Substitutions in a minibinder against F420-dependent glucose-6-phosphate dehydrogenase

The target was F420-dependent glucose-6-phosphate dehydrogenase from Actinomycetes.

Target sequence: MHIVIGLPNHIARVGGSLITEWAQRAEQYGFAGVTTIDRVVYPSLDSIVALSVAAGATRDLRLITNVLLAPLYPAAPLAKQLASLADISGNRLTLGLGVGRRTDDYTATGADFHQRGRVFDQTLELMRRAWQVDVVTGEVPLCPAPVQIPVLFGGASPATLRRVTTVGDGWAAGAVRDYTNQSSFADRVRVAWQQAGRTGKPWLNASVNFAFGDAATVHAGQANLRSYYGFVPEYAELNVADMVASPRDAVATVRAYRDLGFDGLLFHPTVASLHQLERLADAVL

Starting binder sequence: MIFEFAKTKEELMKMLKKMYKEFEKLVKKYPNKKYEKLLKKFKKLYEKMKKIYNEGGYSDDAFFFLIEEMEEGIIFETMEVISKYR

All structures and binding changes were computed predictions for each variant, not measurements.

Trial 1. K to R at position 41 in the binder was expected to raise affinity for the target. This second-helix residue kept its hydrogen bond to target N181 and added packing against target T180, probably through arginine's broader end group. Binder E77 also gained a hydrogen bond to target S184. R41 was carried forward.

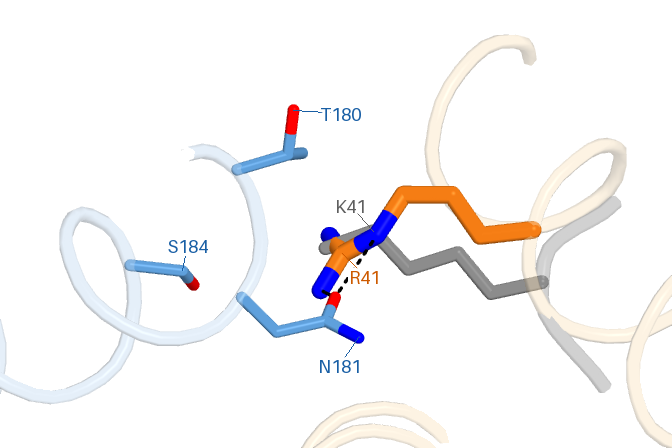
K to R at position 41, with the old side chain gray, the new one orange, and target T180, N181 and S184 blue. Throughout, dashed lines are the polar contacts of just the one model drawn; some don't hold up in repeat predictions, and the text doesn't count them.

Trial 2. With Y to R at position 58, predicted binding was essentially unaffected. The loop tyrosine had rested against target V232, P233 and E234 and hydrogen-bonded to E234. Arginine touched only E234 but formed a salt bridge with it, which may have offset the lost contacts. Y58 was retained.

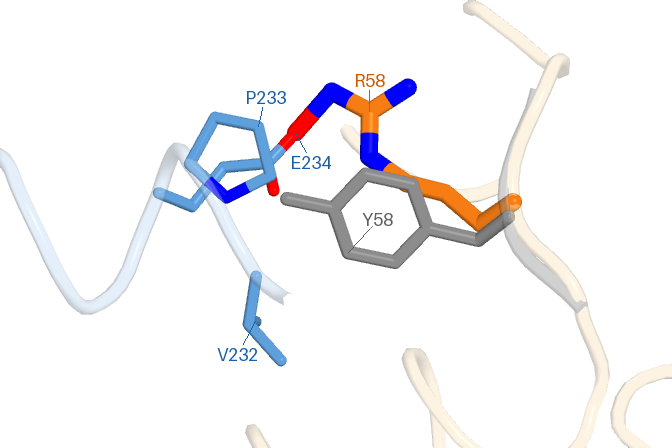
Y to R at position 58, beside target V232, P233 and E234.

Trial 3. For E to K at position 68 and E to D at position 72, the prediction was this: binding deteriorated. Both third-helix glutamates had formed salt bridges with target R101, and E68 another with target R116. Lysine put a positive charge beside R101, while the shorter aspartate lost a hydrogen bond to the target A156 backbone and lay near acidic target D178. Either repulsion could have contributed, and neither substitution was kept.

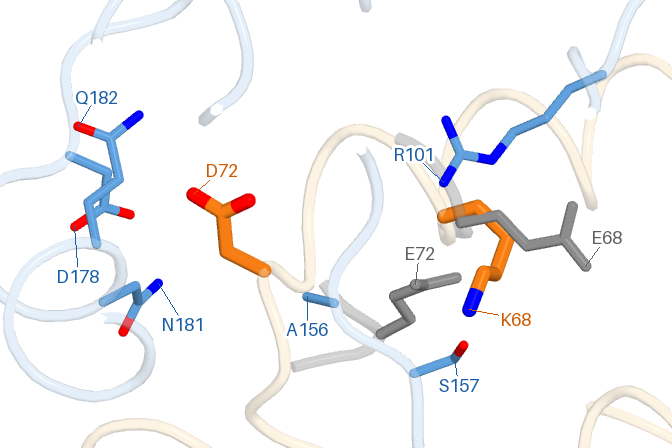
E to K at position 68 and E to D at position 72 near target R101, A156 and D178, with the old binder overlaid on the new pose.

Trial 4. Y to F at position 58, E to D at position 68, M to F at position 70 and F to Y at position 76 were together expected to lower affinity greatly. Binder F58, lacking a hydroxyl, made no hydrogen bonds to target E234. Binder D68 lost target R116 and binder F70 lost target Y235, while position 76 kept its contacts. Binder E69 and E72 also lost their salt bridges to target R101, suggesting wider disruption. The set was discarded.

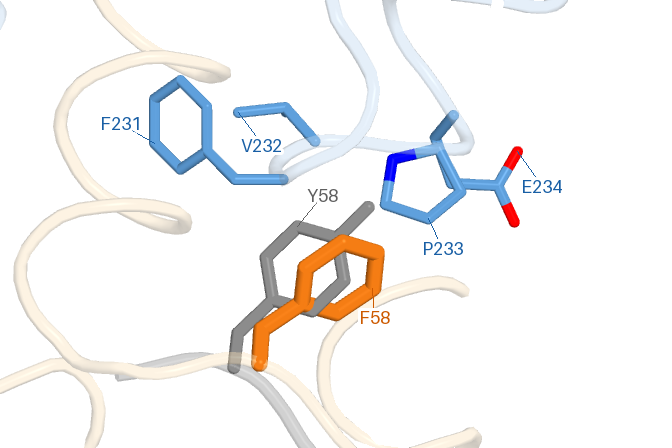
Y to F at position 58, beside target F231, V232, P233 and E234.

Trial 5. With D to N at position 61, F to I at position 65, E to G at position 69 and E to N at position 77, predicted binding suffered severely. The original third-helix residues had supplied hydrogen bonds to target T103, Y235 and S184, a salt bridge to target R101, and broad aromatic packing. The variant could not be placed reliably, leaving its contacts unknown, and it was dropped.

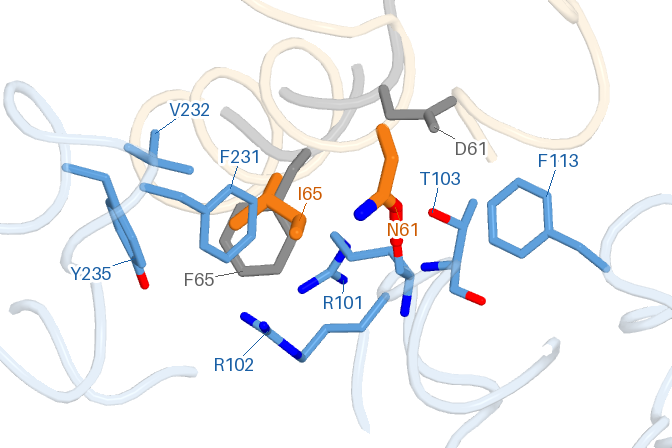
F to I at position 65 and D to N at position 61, near target R101, T103, F231 and Y235.

Trial 6. For F to K at position 65, the computed result was this: binding deteriorated sharply. Phenylalanine had nestled among target R101, R102, Y229, F231, V232 and Y235. No dependable arrangement emerged for lysine, but a flexible cation presumably suited neither the nonpolar surfaces nor the arginines. F65 stayed.

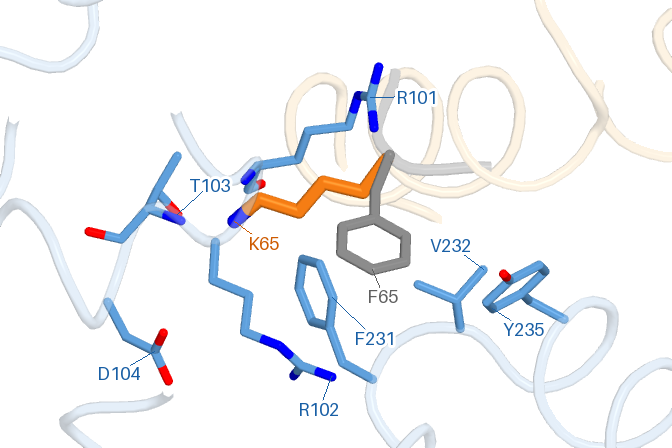
F to K at position 65, overlaid on the earlier pose among target R101, R102, F231, V232 and Y235.

Trial 7. E to L at position 72 was expected to lower affinity for the target. Leucine lay against target S157 but gave up the salt bridge to target R101 and the hydrogen bond to the target A156 backbone. Binder F65 also lost target Y229, and binder E69 its hydrogen bond to target Y235. Nonpolar packing apparently could not replace the carboxylate, and E72 was retained.

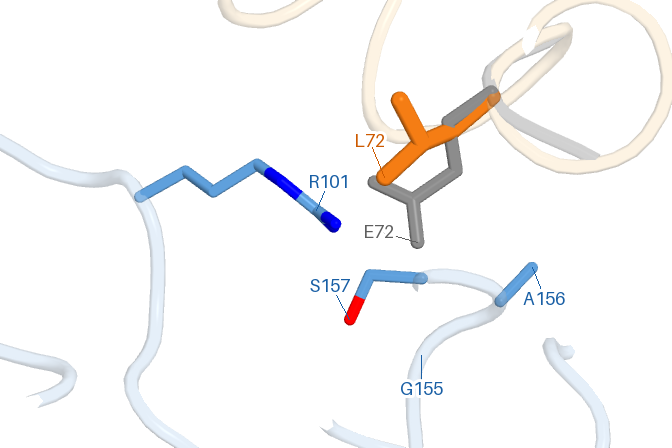
E to L at position 72, near target R101, G155, A156 and S157.

Trial 8. With L to F at position 66, predicted binding improved. The larger ring on the third helix preserved leucine's contacts with target V232, E234 and Y235 and reached target L238, while binder M70 gained target V176. Fuller coverage of this largely nonpolar patch may have helped. F66 was carried forward.

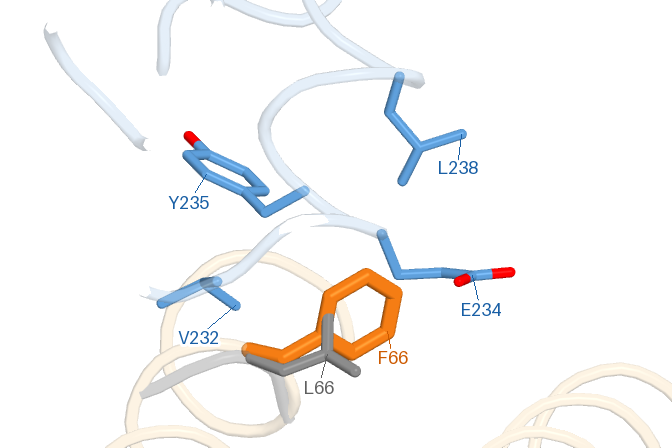
L to F at position 66, beside target V232, E234, Y235 and L238.

Trial 9. For K to R at position 7, M to T at position 70, I to V at position 74 and E to D at position 80, the prediction was this: binding improved. Binder loop residue R7 grazed target H114. On the binder's third helix, T70 kept target Y235 but lost target V176 and L238, V74 still met target N181, and D80 only brushed target R188, formerly a salt-bridge partner. Binder E72 gained target S157, while binder F66 lost target L238. These mixed changes did not explain the gain. All four substitutions were kept.

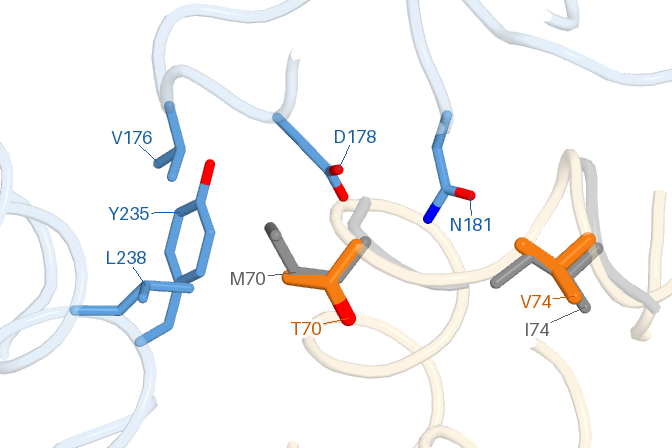
M to T at position 70 and I to V at position 74, near target V176, N181, Y235 and L238.

Trial 10. F to Y at position 65, F to L at position 66, E to G at position 68 and E to Q at position 69 were expected to leave affinity roughly intact. Binder Y65 and L66 preserved the packing, except against target Y229. The salt bridges from positions 68 and 69 disappeared, but the glycine backbone and the glutamine both hydrogen-bonded to target R101, perhaps compensating. The best design so far was unchanged.

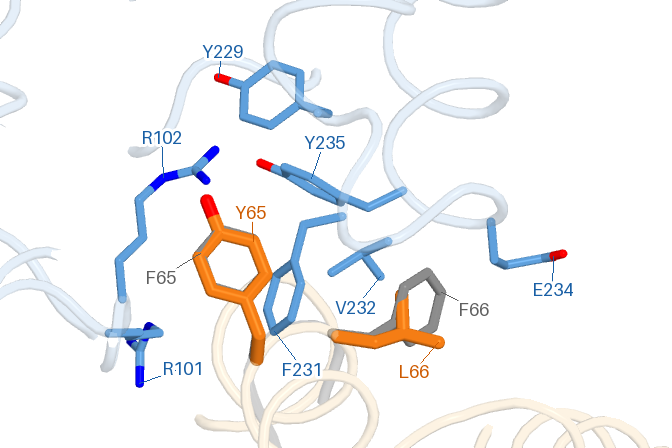
F to Y at position 65 and F to L at position 66, near target R101, Y229, F231, V232 and Y235.

Trial 11. With D to Q at position 61, E to R at position 68, E to Y at position 72 and F to Y at position 76, predicted binding suffered greatly. The substitutions removed acids that had engaged target T103, R101 and R116, and added a positive charge. Charge mismatch was plausible, but the variant's placement was too uncertain to show it. None was kept.

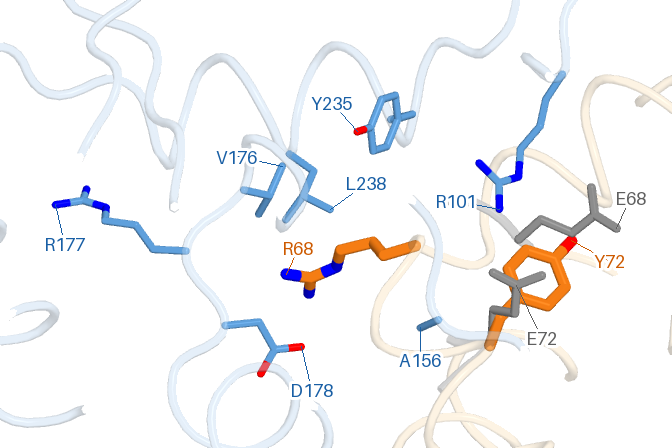
E to R at position 68 and E to Y at position 72, overlaid on the earlier pose with target R101, A156, R177 and D178.

Trial 12. For F to K at position 5 and L to G at position 45, the modelled outcome was this: binding improved. Neither position, in a loop and the second helix respectively, touched the target consistently before or after. Binder F76 gained target L161 and F185, and binder M1 moved from target R116 to P158, so the benefit was probably indirect. Both substitutions were carried forward.

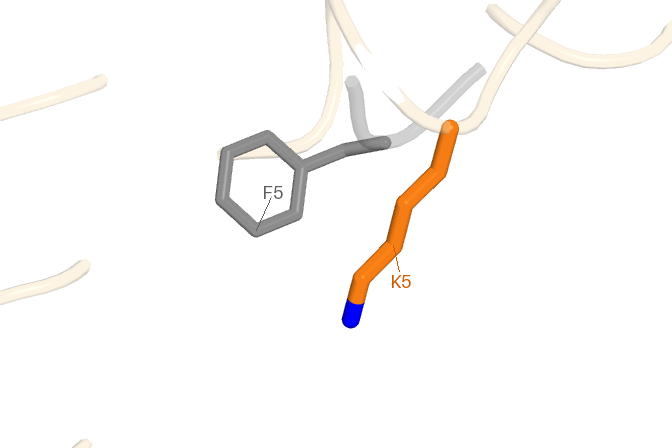
F to K at position 5, with no target residue close enough to be drawn.

Trial 13. D to V at position 61, F to I at position 66, and E to R at positions 68 and 69 were expected to lower affinity greatly. No trustworthy complex was obtained. Valine could not make aspartate's side-chain hydrogen bond to target T103, and the new arginines may have been repelled by target R101, which both glutamates had bridged. The set was discarded.

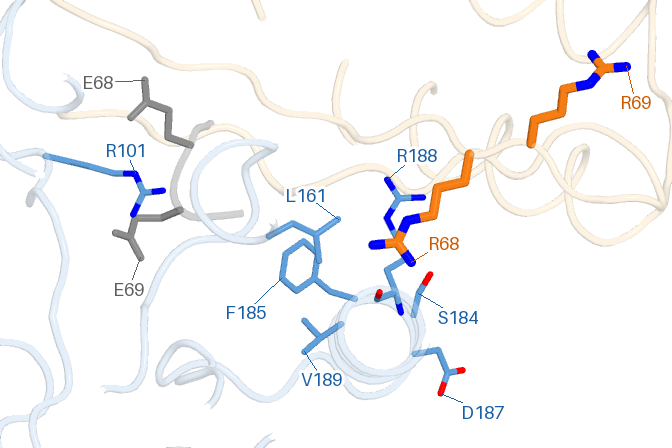
E to R at positions 68 and 69, overlaid on the earlier pose with target R101, S184, F185 and R188.

Trial 14. With E to Q at position 77, predicted binding suffered severely. Glutamine kept the hydrogen bond to target S184 but lost contact with target R188. Binder M1, R41 and V74 also lost packing against target P158, T180 and N181, respectively. The negative charge near R188 may have steadied this end of the helix. E77 was retained.

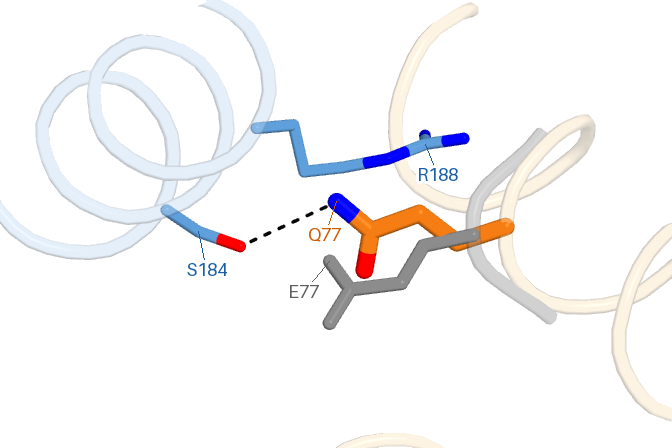
E to Q at position 77, beside target S184 and R188.

Trial 15. For R to N at position 41, E to Q at position 55, E to R at position 68 and D to N at position 80, the prediction was this: binding deteriorated sharply. Binder N41 scarcely reached target T180 and N181, and binder N80 lost the salt bridge that D80 by then made with target R188. Binder R68 faced target R116 with a like charge. Any relief from removing the acid near target E234 was apparently outweighed, and the set was dropped.

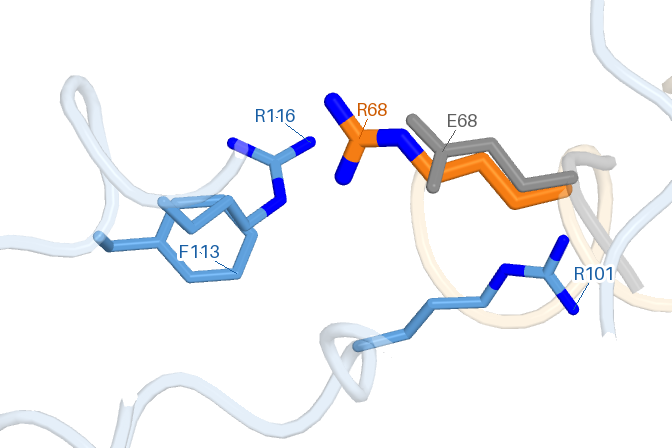
E to R at position 68, near target R101, F113 and R116.

Trial 16. E to Y at position 72 was expected to lower affinity greatly. Like leucine, tyrosine touched target S157 without bonding to target R101 or A156. Its bulk may also have shifted the binder, whose R7, A62 and E69 lost packing against target H114, F231 and R101, respectively. E72 stayed.

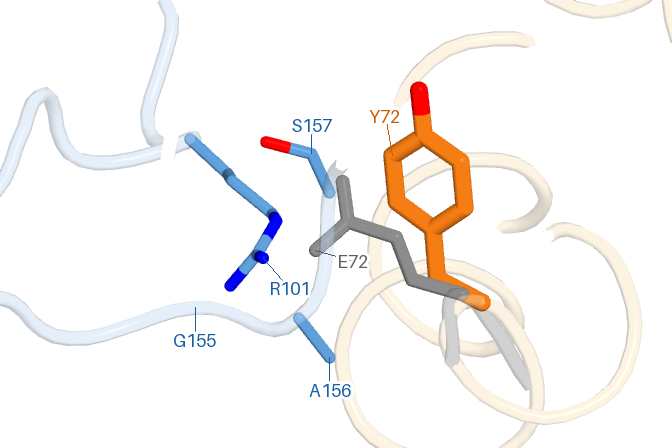
E to Y at position 72, near target R101, G155, A156 and S157.

The best design overall came from trial 12. Its interface was modelled with confidence, and its predicted binding was far better than that of the starting design.

Final binder sequence: MIFEKARTKEELMKMLKKMYKEFEKLVKKYPNKKYEKLLKRFKKGYEKMKKIYNEGGYSDDAFFFFIEETEEGVIFETMDVISKYR

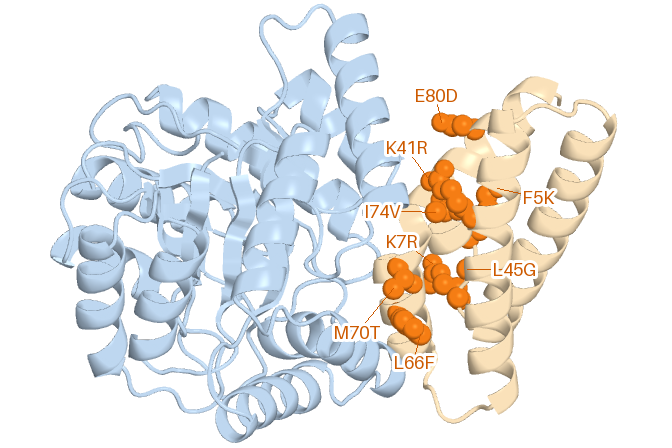
The final complex, with the target pale blue, the binder pale orange, and side chains that differ from the start as orange spheres.

The predictions favored an interface carried by the binder's third helix, combining aromatic and acidic side chains. Rings at positions 65 and 66 covered the patch around target V232 and Y235, and binder F76 lay against target P158, L161 and F185, although position 76 was never varied alone. Glutamate was preferred at position 72, facing target R101 and A156, and at position 77, facing target S184 and R188. Outside that helix, arginine was favored over lysine at position 41, and position 58 accepted tyrosine or arginine.

The predictions disfavored lysine at position 65, leucine or tyrosine at position 72, and glutamine at position 77. Positions 68 and 69 kept their glutamates, though they tolerated neutral residues in one combination that still hydrogen-bonded to target R101. Every variant with a positive charge there fared worse, always alongside other substitutions, which suggested keeping basic side chains away from target R101 and R116.